# An antibody Fv against a bacterial DUF1937 protein

## The starting design and its site

The starting design was an antibody Fv bound, in the model, near the C-terminus of a bacterial DUF1937 domain-containing protein. Structures and outcomes here were all computed, so every effect on binding is a prediction rather than a measurement.

Target sequence: MESITLGGVTVVMANRTYVYVAGPYMGQKRLHDFRDYEEIDRNISRAREAAAFLANSNVPYFCPHLNSAHFEVITPNVKPEYWYQMDIELLKPASAILLLGGWEDSKGTLKEIEVARELHIPVFYPEERDELVEWWKEGFF

Starting Fv: VH: EVQLVESGGVLVKPGGSLKLSCAASGFNFGNYRMSWVRQTPEKRLEWVATIKQDGSGKYYTDDVKGRFTVSRDNARNNLFLQMSHLRSEDTGIYYCSRFNIATSQLFWGRGTTLTVSS VL: DIQMTQSPTSLSVSVGETVTITCRISENSYYRLAWYQQKEGKSPQLLVYAYGYLEDGVPSRFSGSGSGTQYSLKINSLQSEDFGNYYCQHGKRYLVTFGGGTKVEIK

The predicted pose of the binder on its target:
Amino acid sequence: MESITLGGVTVVMANRTYVYVAGPYMGQKRLHDFRDYEEIDRNISRAREAAAFLANSNVPYFCPHLNSAHFEVITPNVKPEYWYQMDIELLKPASAILLLGGWEDSKGTLKEIEVARELHIPVFYPEERDELVEWWKEGFF
Amino acid sequence: EVQLVESGGVLVKPGGSLKLSCAASGFNFGNYRMSWVRQTPEKRLEWVATIKQDGSGKYYTDDVKGRFTVSRDNARNNLFLQMSHLRSEDTGIYYCSRFNIATSQLFWGRGTTLTVSS
Amino acid sequence: DIQMTQSPTSLSVSVGETVTITCRISENSYYRLAWYQQKEGKSPQLLVYAYGYLEDGVPSRFSGSGSGTQYSLKINSLQSEDFGNYYCQHGKRYLVTFGGGTKVEIK
């Protein structure tokens, strides 16, 4: 942890950014060629609950589900690769990833985990969110 | 340099009591969850106890519940293990360990030897 | 309860041989698997954390691999200083579980 002195006060500079929240967005069910918007809304709600937990714990986060919730309806010509590429660029500087329930069956989330491993970004599973907050508090000392 | 130095291990009769200490240095002790791990004479490693950074949560292996109490003094960078009703199977080397929450890995102290024998 | 099975229990090998130690866990470890080396009369020392990342200062002849419920520690071209005991370890929340250990000794 680097430190600098400003006006006679020594400040320890944190090298951390935020927690990236990752989990399923699109539904797993096959309903002809139609998306299952009820499942999408449930996944967004799960992500919102996790983001709120982090915010209440004073842990900065980025949550793709909340950044672009329901945008597939209002951006019909935007290909899924656009969202994936943007999200990966926002994952790269993250200090940790917090997984949501259902992550095991999400191809997008599994790719994010692979990126996190390559970049040595700690991965916290859904049941480990209290441990993530404890770990975050350690990083300021 | 990170250091964990245990002390207090001695020969004790069955049923006896003993308090182990661990002096920590070289890191911000109060920011870390700490654990006690013991090594049996057969060289098996057994987790004993974990204590949260602020001392609010204490967790024990089933064998020692009700007999052992882990505690910490963050002002003095000390970890403690109070043991009572000691049994022969409590014999071993007791290690103070710093726990990494993100990886669940341990940094180990030097160890202190407890012998429980008639 | 988490059960961890480490194999083999012992190995008798010569300097220069390659050694593989295996650790099986009764549930998905989520990559929270560490390997430790303990030399005679010393405390355990971290070799590998998060299943496959080498601790600073550990020789590159050591490597970890695996996923899910099965992990391995490999020692390429074993050196005389590598004899000793090896342990795998998993952690879940506040709980810590160890494998039974593997003694690596000179043939």

Numbering runs sequentially along each chain. Heavy-chain R33 and K52 formed salt bridges with target E134, on an acidic helix, while heavy-chain I101 and A102 packed against target W135 and its neighbours. Light-chain Y31 and Y53 lay near target R117 on another helix, and light-chain R32 and R93 paired with target E128 and E131, respectively.

## CDR-H1 and the acidic helix

Trial 1 made heavy-chain N31Q, lengthening an asparagine that rested against target E138 and F141. The variant ranked lower than the starting design. Its pose was too uncertain to assign contacts, so the cause remained open.

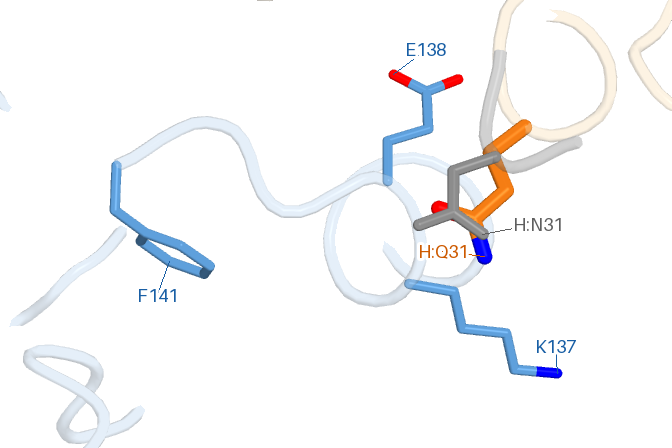
Heavy-chain N31Q near target K137, E138 and F141, with the old side chain gray, the new one orange and target residues blue. These views use one predicted model apiece and draw its polar contacts as dashes; only those that persist from model to model count as bonds in the text.

Heavy-chain R33H, in trial 2, replaced an arginine salt-bridged to target E134. It ranked below the start and gave no reliable pose. Histidine is shorter and mostly uncharged, which probably makes it a poor partner for this acidic surface.

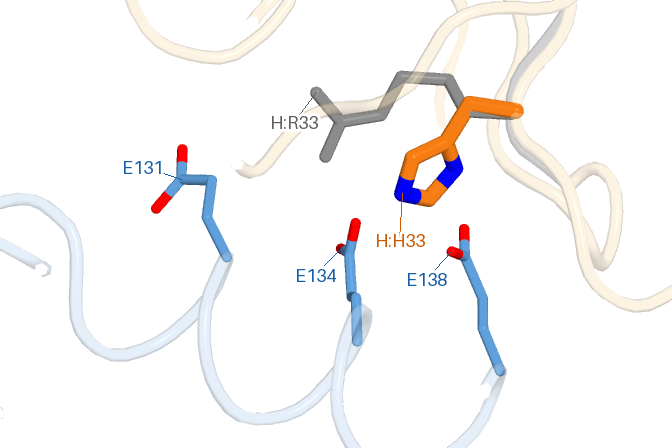
Heavy-chain R33H laid onto the earlier pose, with target E131, E134 and E138.

## The light chain around target R117

Trial 3 introduced light-chain G52D at a CDR-L2 glycine with no stable target contact. This ranked higher and became the current lead. The aspartate formed a salt bridge with target R117, which also gained a hydrogen bond from the light-chain A50 backbone and packing from light-chain Y53. The new charge pairing apparently outweighed losing the heavy-chain K52 bridge to target E134 and the light-chain Y31 hydrogen bond to target R117.

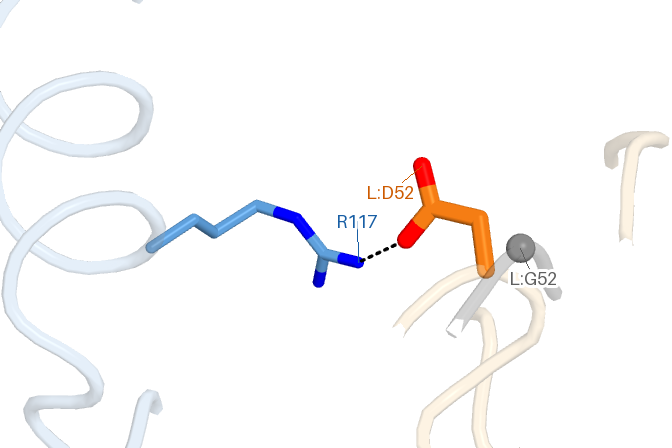
Light-chain G52D beside target R117.

In trial 4, light-chain Y31D/Y51W changed two tyrosines: Y31 only grazed target R117 and Y125, while Y51 packed against target R117. The pair ranked above the current lead and replaced it. Light-chain D31 added its own salt bridge to the arginine, and W51 preserved the packing. The added charge was a plausible cause, though this trial could not separate the mutations.

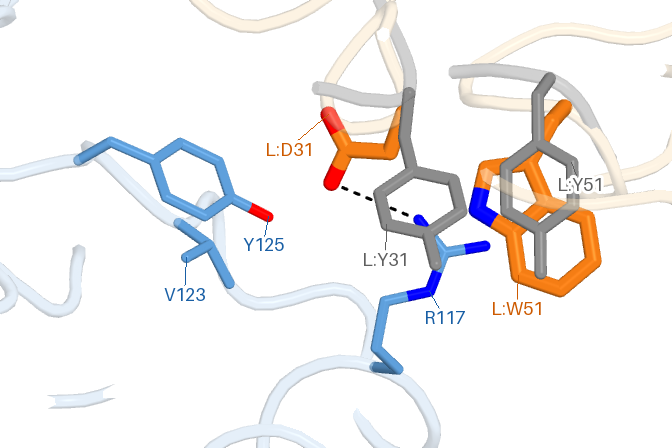
Light-chain Y31D/Y51W with target R117, V123 and Y125.

## CDR-L3, CDR-H3 and CDR-H1

Light-chain G91Q, trial 5, added a side chain where glycine had no regular target partner. The ranking fell. Glutamine found no partner either, although light-chain R93 gained packing on target E131 and light-chain Y94 a hydrogen bond to target E134. These contacts did not explain the decline.

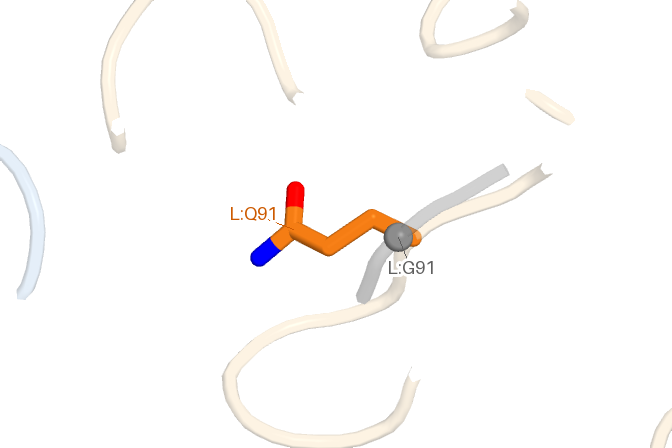
Light-chain G91Q, with no target residue near enough to draw.

Trial 6 tested heavy-chain I101P at a CDR-H3 isoleucine packed against target E131, E134, W135 and E138. It ranked lower. Of those partners proline kept only W135, while heavy-chain R33 and Q53 picked up contacts with target E138. The small ring probably covered less of the helix, and it may also have constrained the loop.

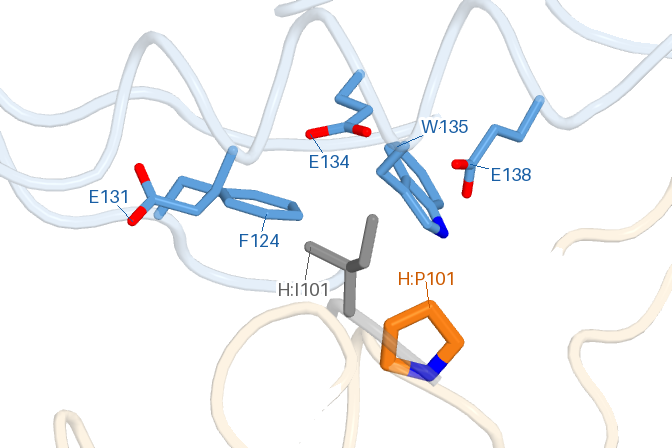
Heavy-chain I101P among target F124, E131, E134, W135 and E138.

For trial 7, heavy-chain G26S altered a CDR-H1 glycine that made no lasting contact with the target. The result ranked level with the current lead, which was retained. Serine likewise stayed out of contact, consistent with a peripheral position.

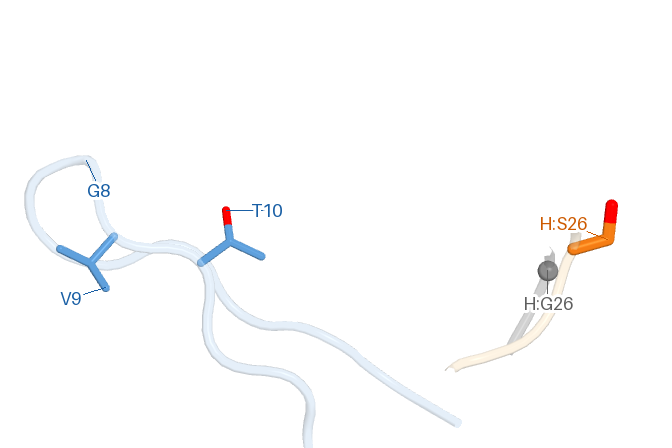
Heavy-chain G26S with target G8, V9 and T10.

## Light-chain framework, CDR-L1 and CDR-L2

Trial 8, light-chain Y49F, removed the hydroxyl from a framework tyrosine that brushed target H120. The design ranked lower. Phenylalanine had no stable contact, and the pose shifted. Heavy-chain K52 regained its bridge to target E134, but target R117 lost the light-chain D52 bridge, A50 hydrogen bond and Y53 packing. The tyrosine may therefore help position CDR-L2.

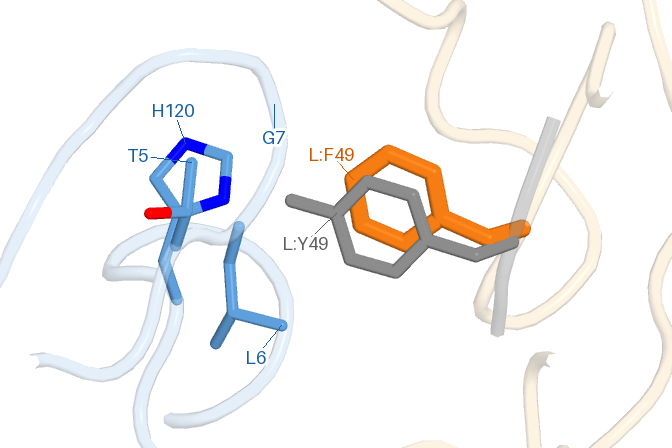
Light-chain Y49F with target T5, L6, G7 and H120.

In trial 9, light-chain D31N neutralized an aspartate paired with target R117. This ranked beneath the current lead. Asparagine hydrogen-bonded to target Y125 instead, and light-chain R93 gained packing on target E131. Because the two side chains are nearly the same size, the comparison suggested that the charge itself mattered.

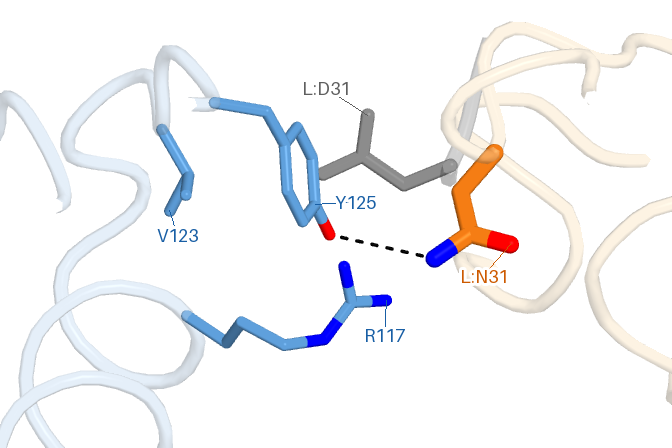
Light-chain D31N near target R117, V123 and Y125.

Light-chain D52S, trial 10, exchanged the other aspartate bridging to target R117. It ranked far lower. Serine held no target contact, and the light-chain A50 hydrogen bond to the arginine disappeared. Heavy-chain R33 and K52 gained bridges to target E131 and E134, respectively, but these apparently could not replace the hold on target R117.

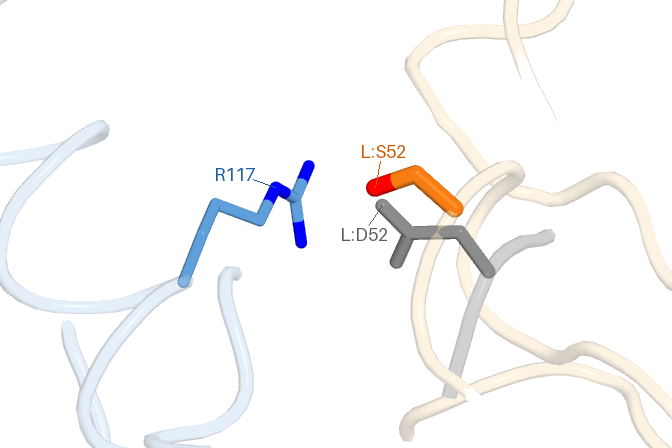
Light-chain D52S beside target R117.

## Aromatic positions across the interface

Trial 11 combined heavy-chain Y32E with light-chain W51I, replacing rings that packed on target E138 and R117, respectively. The combination ranked lower. The glutamate had no stable contact, the isoleucine scarcely reached the arginine, and heavy-chain I101 lost its packing on target E134, though heavy-chain R33, K52 and Q53 gained polar contacts. Reduced packing may have contributed, but neither mutation could be singled out.

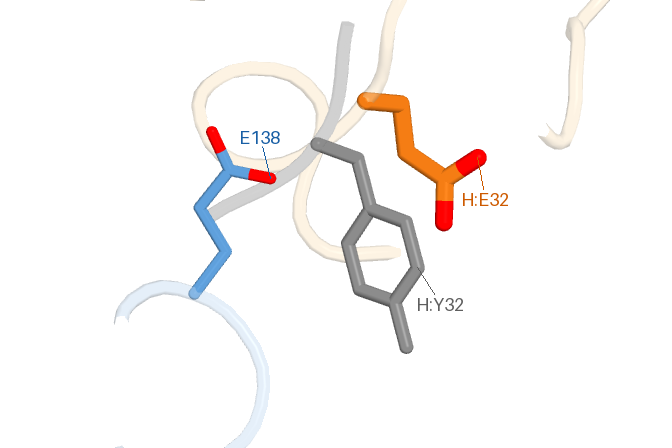
Heavy-chain Y32E beside target E138.

Trial 12 joined heavy-chain Y32Q to light-chain D52F/Y94F. The original residues, in that order, packed on target E138, bridged to target R117 and grazed target E134. This variant ranked far below the current lead. Heavy-chain Q32 hydrogen-bonded to the target E138 backbone and packed on target F140, while light-chain F94 remained marginal. Light-chain F52 made no stable contact, and the light-chain A50 hydrogen bond vanished again. Given trial 10, losing the aspartate was the likeliest cause.

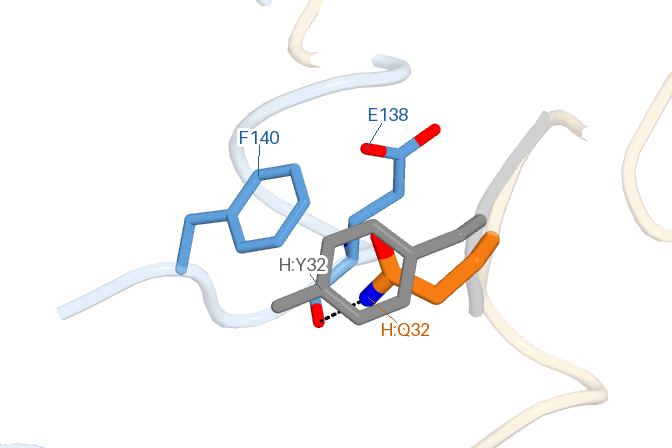
Heavy-chain Y32Q with target E138 and F140.

In trial 13, light-chain Y30Q/Y49E replaced one tyrosine lying against target W103 and Y125 and another brushing target H120. The ranking dropped sharply. Light-chain Q30 kept only target Y125, now with a hydrogen bond, and light-chain E49 had no steady partner. Light-chain D52 switched to target H120, and target R117 also lost its hydrogen bonds with light-chain A50 and Y53. The resemblance to trial 8 pointed toward position 49, although lost aromatic packing at position 30 could have contributed.

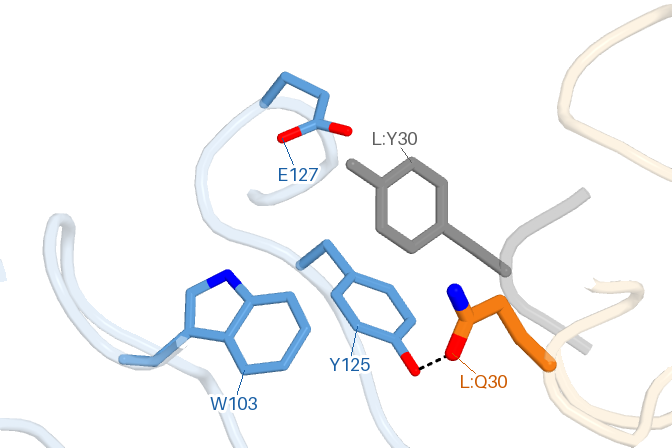
Light-chain Y30Q near target W103, Y125 and E127.

## Heavy-chain loops and the acidic face

Trial 14 brought together heavy-chain Q53S and light-chain W51I/Y94W. The glutamine had hydrogen-bonded to and packed on target E134, the tryptophan had packed on target R117, and the tyrosine had grazed target E134. The set ranked higher and became the current lead. Heavy-chain S53 bonded to target E134 through its own backbone, while heavy-chain K52 and light-chain R93 gained packing on target E134 and E131, respectively. Light-chain I51 and W94 made only glancing contacts. The smaller serine may have let CDR-H2 settle closer, but no mutation was isolated.

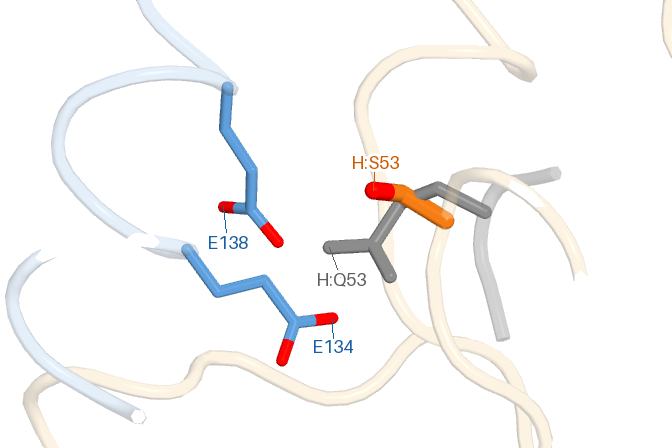
Heavy-chain Q53S with target E134 and E138.

Trial 15 tried heavy-chain Y32E alone, where the tyrosine still packed on target E138. It ranked about the same, so the current lead stayed. The glutamate made only slight contact with that residue, suggesting that the ring was dispensable in this background.

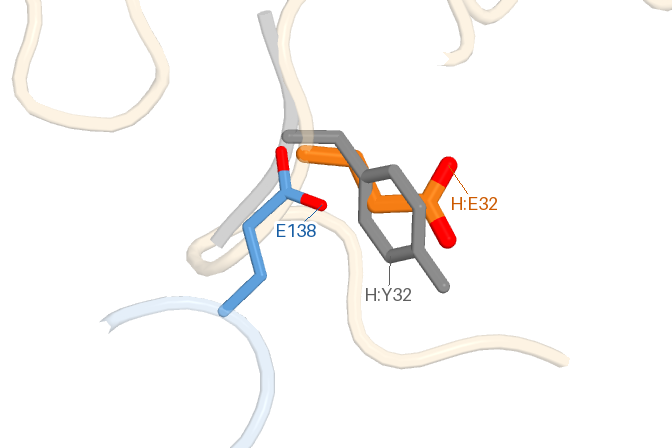
Heavy-chain Y32E next to target E138.

Heavy-chain S104G, trial 16, trimmed a CDR-H3 serine with no consistent target contact. The variant ranked higher and took over as the current lead. Glycine had no contact either, but heavy-chain N28 gained a hydrogen bond to the target F140 backbone, and light-chain K92 bridged to target E127 and packed on target E128. Added loop flexibility may have allowed the Fv to seat better.

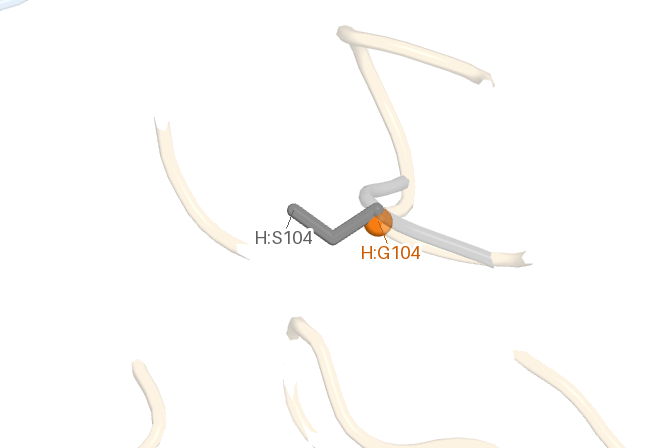
Heavy-chain S104G, with no target residue within drawing range.

## The resulting design

The trial 16 design was the best overall, ranking far higher than the start with a confidently predicted interface. It carried heavy-chain Q53S/S104G and light-chain Y31D/Y51I/G52D/Y94W.

Final Fv: VH: EVQLVESGGVLVKPGGSLKLSCAASGFNFGNYRMSWVRQTPEKRLEWVATIKSDGSGKYYTDDVKGRFTVSRDNARNNLFLQMSHLRSEDTGIYYCSRFNIATGQLFWGRGTTLTVSS VL: DIQMTQSPTSLSVSVGETVTITCRISENSYDRLAWYQQKEGKSPQLLVYAIDYLEDGVPSRFSGSGSGTQYSLKINSLQSEDFGNYYCQHGKRWLVTFGGGTKVEIK

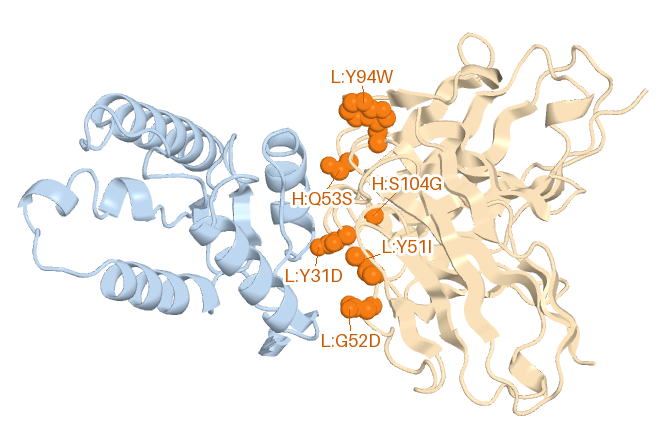
The whole final complex, with the target pale blue, the binder pale orange and side chains that differ from the start as orange spheres.

## What the target wants from a binder

The predictions favored negative charge around target R117, supplied by aspartates at light-chain 52 and 31. They also favored keeping light-chain Y49, which seemed to support that arrangement indirectly.

Along target E127, E128, E131 and E134, the modelled interface relied on positive partners: heavy-chain R33 and light-chain R32, K92 and R93, though only R33 was tested. Heavy-chain I101 and A102 provided nonpolar packing on the patch around target P122, F124 and W135. The best design also had small residues at heavy-chain 53 and 104, and needed no ring at light-chain 51.

The predictions argued against neutralizing either aspartate, changing heavy-chain R33 to histidine or I101 to proline, and enlarging heavy-chain N31 or light-chain G91 to glutamine. Extra contacts on the acidic helix did not rescue any variant that lost a salt bridge to target R117.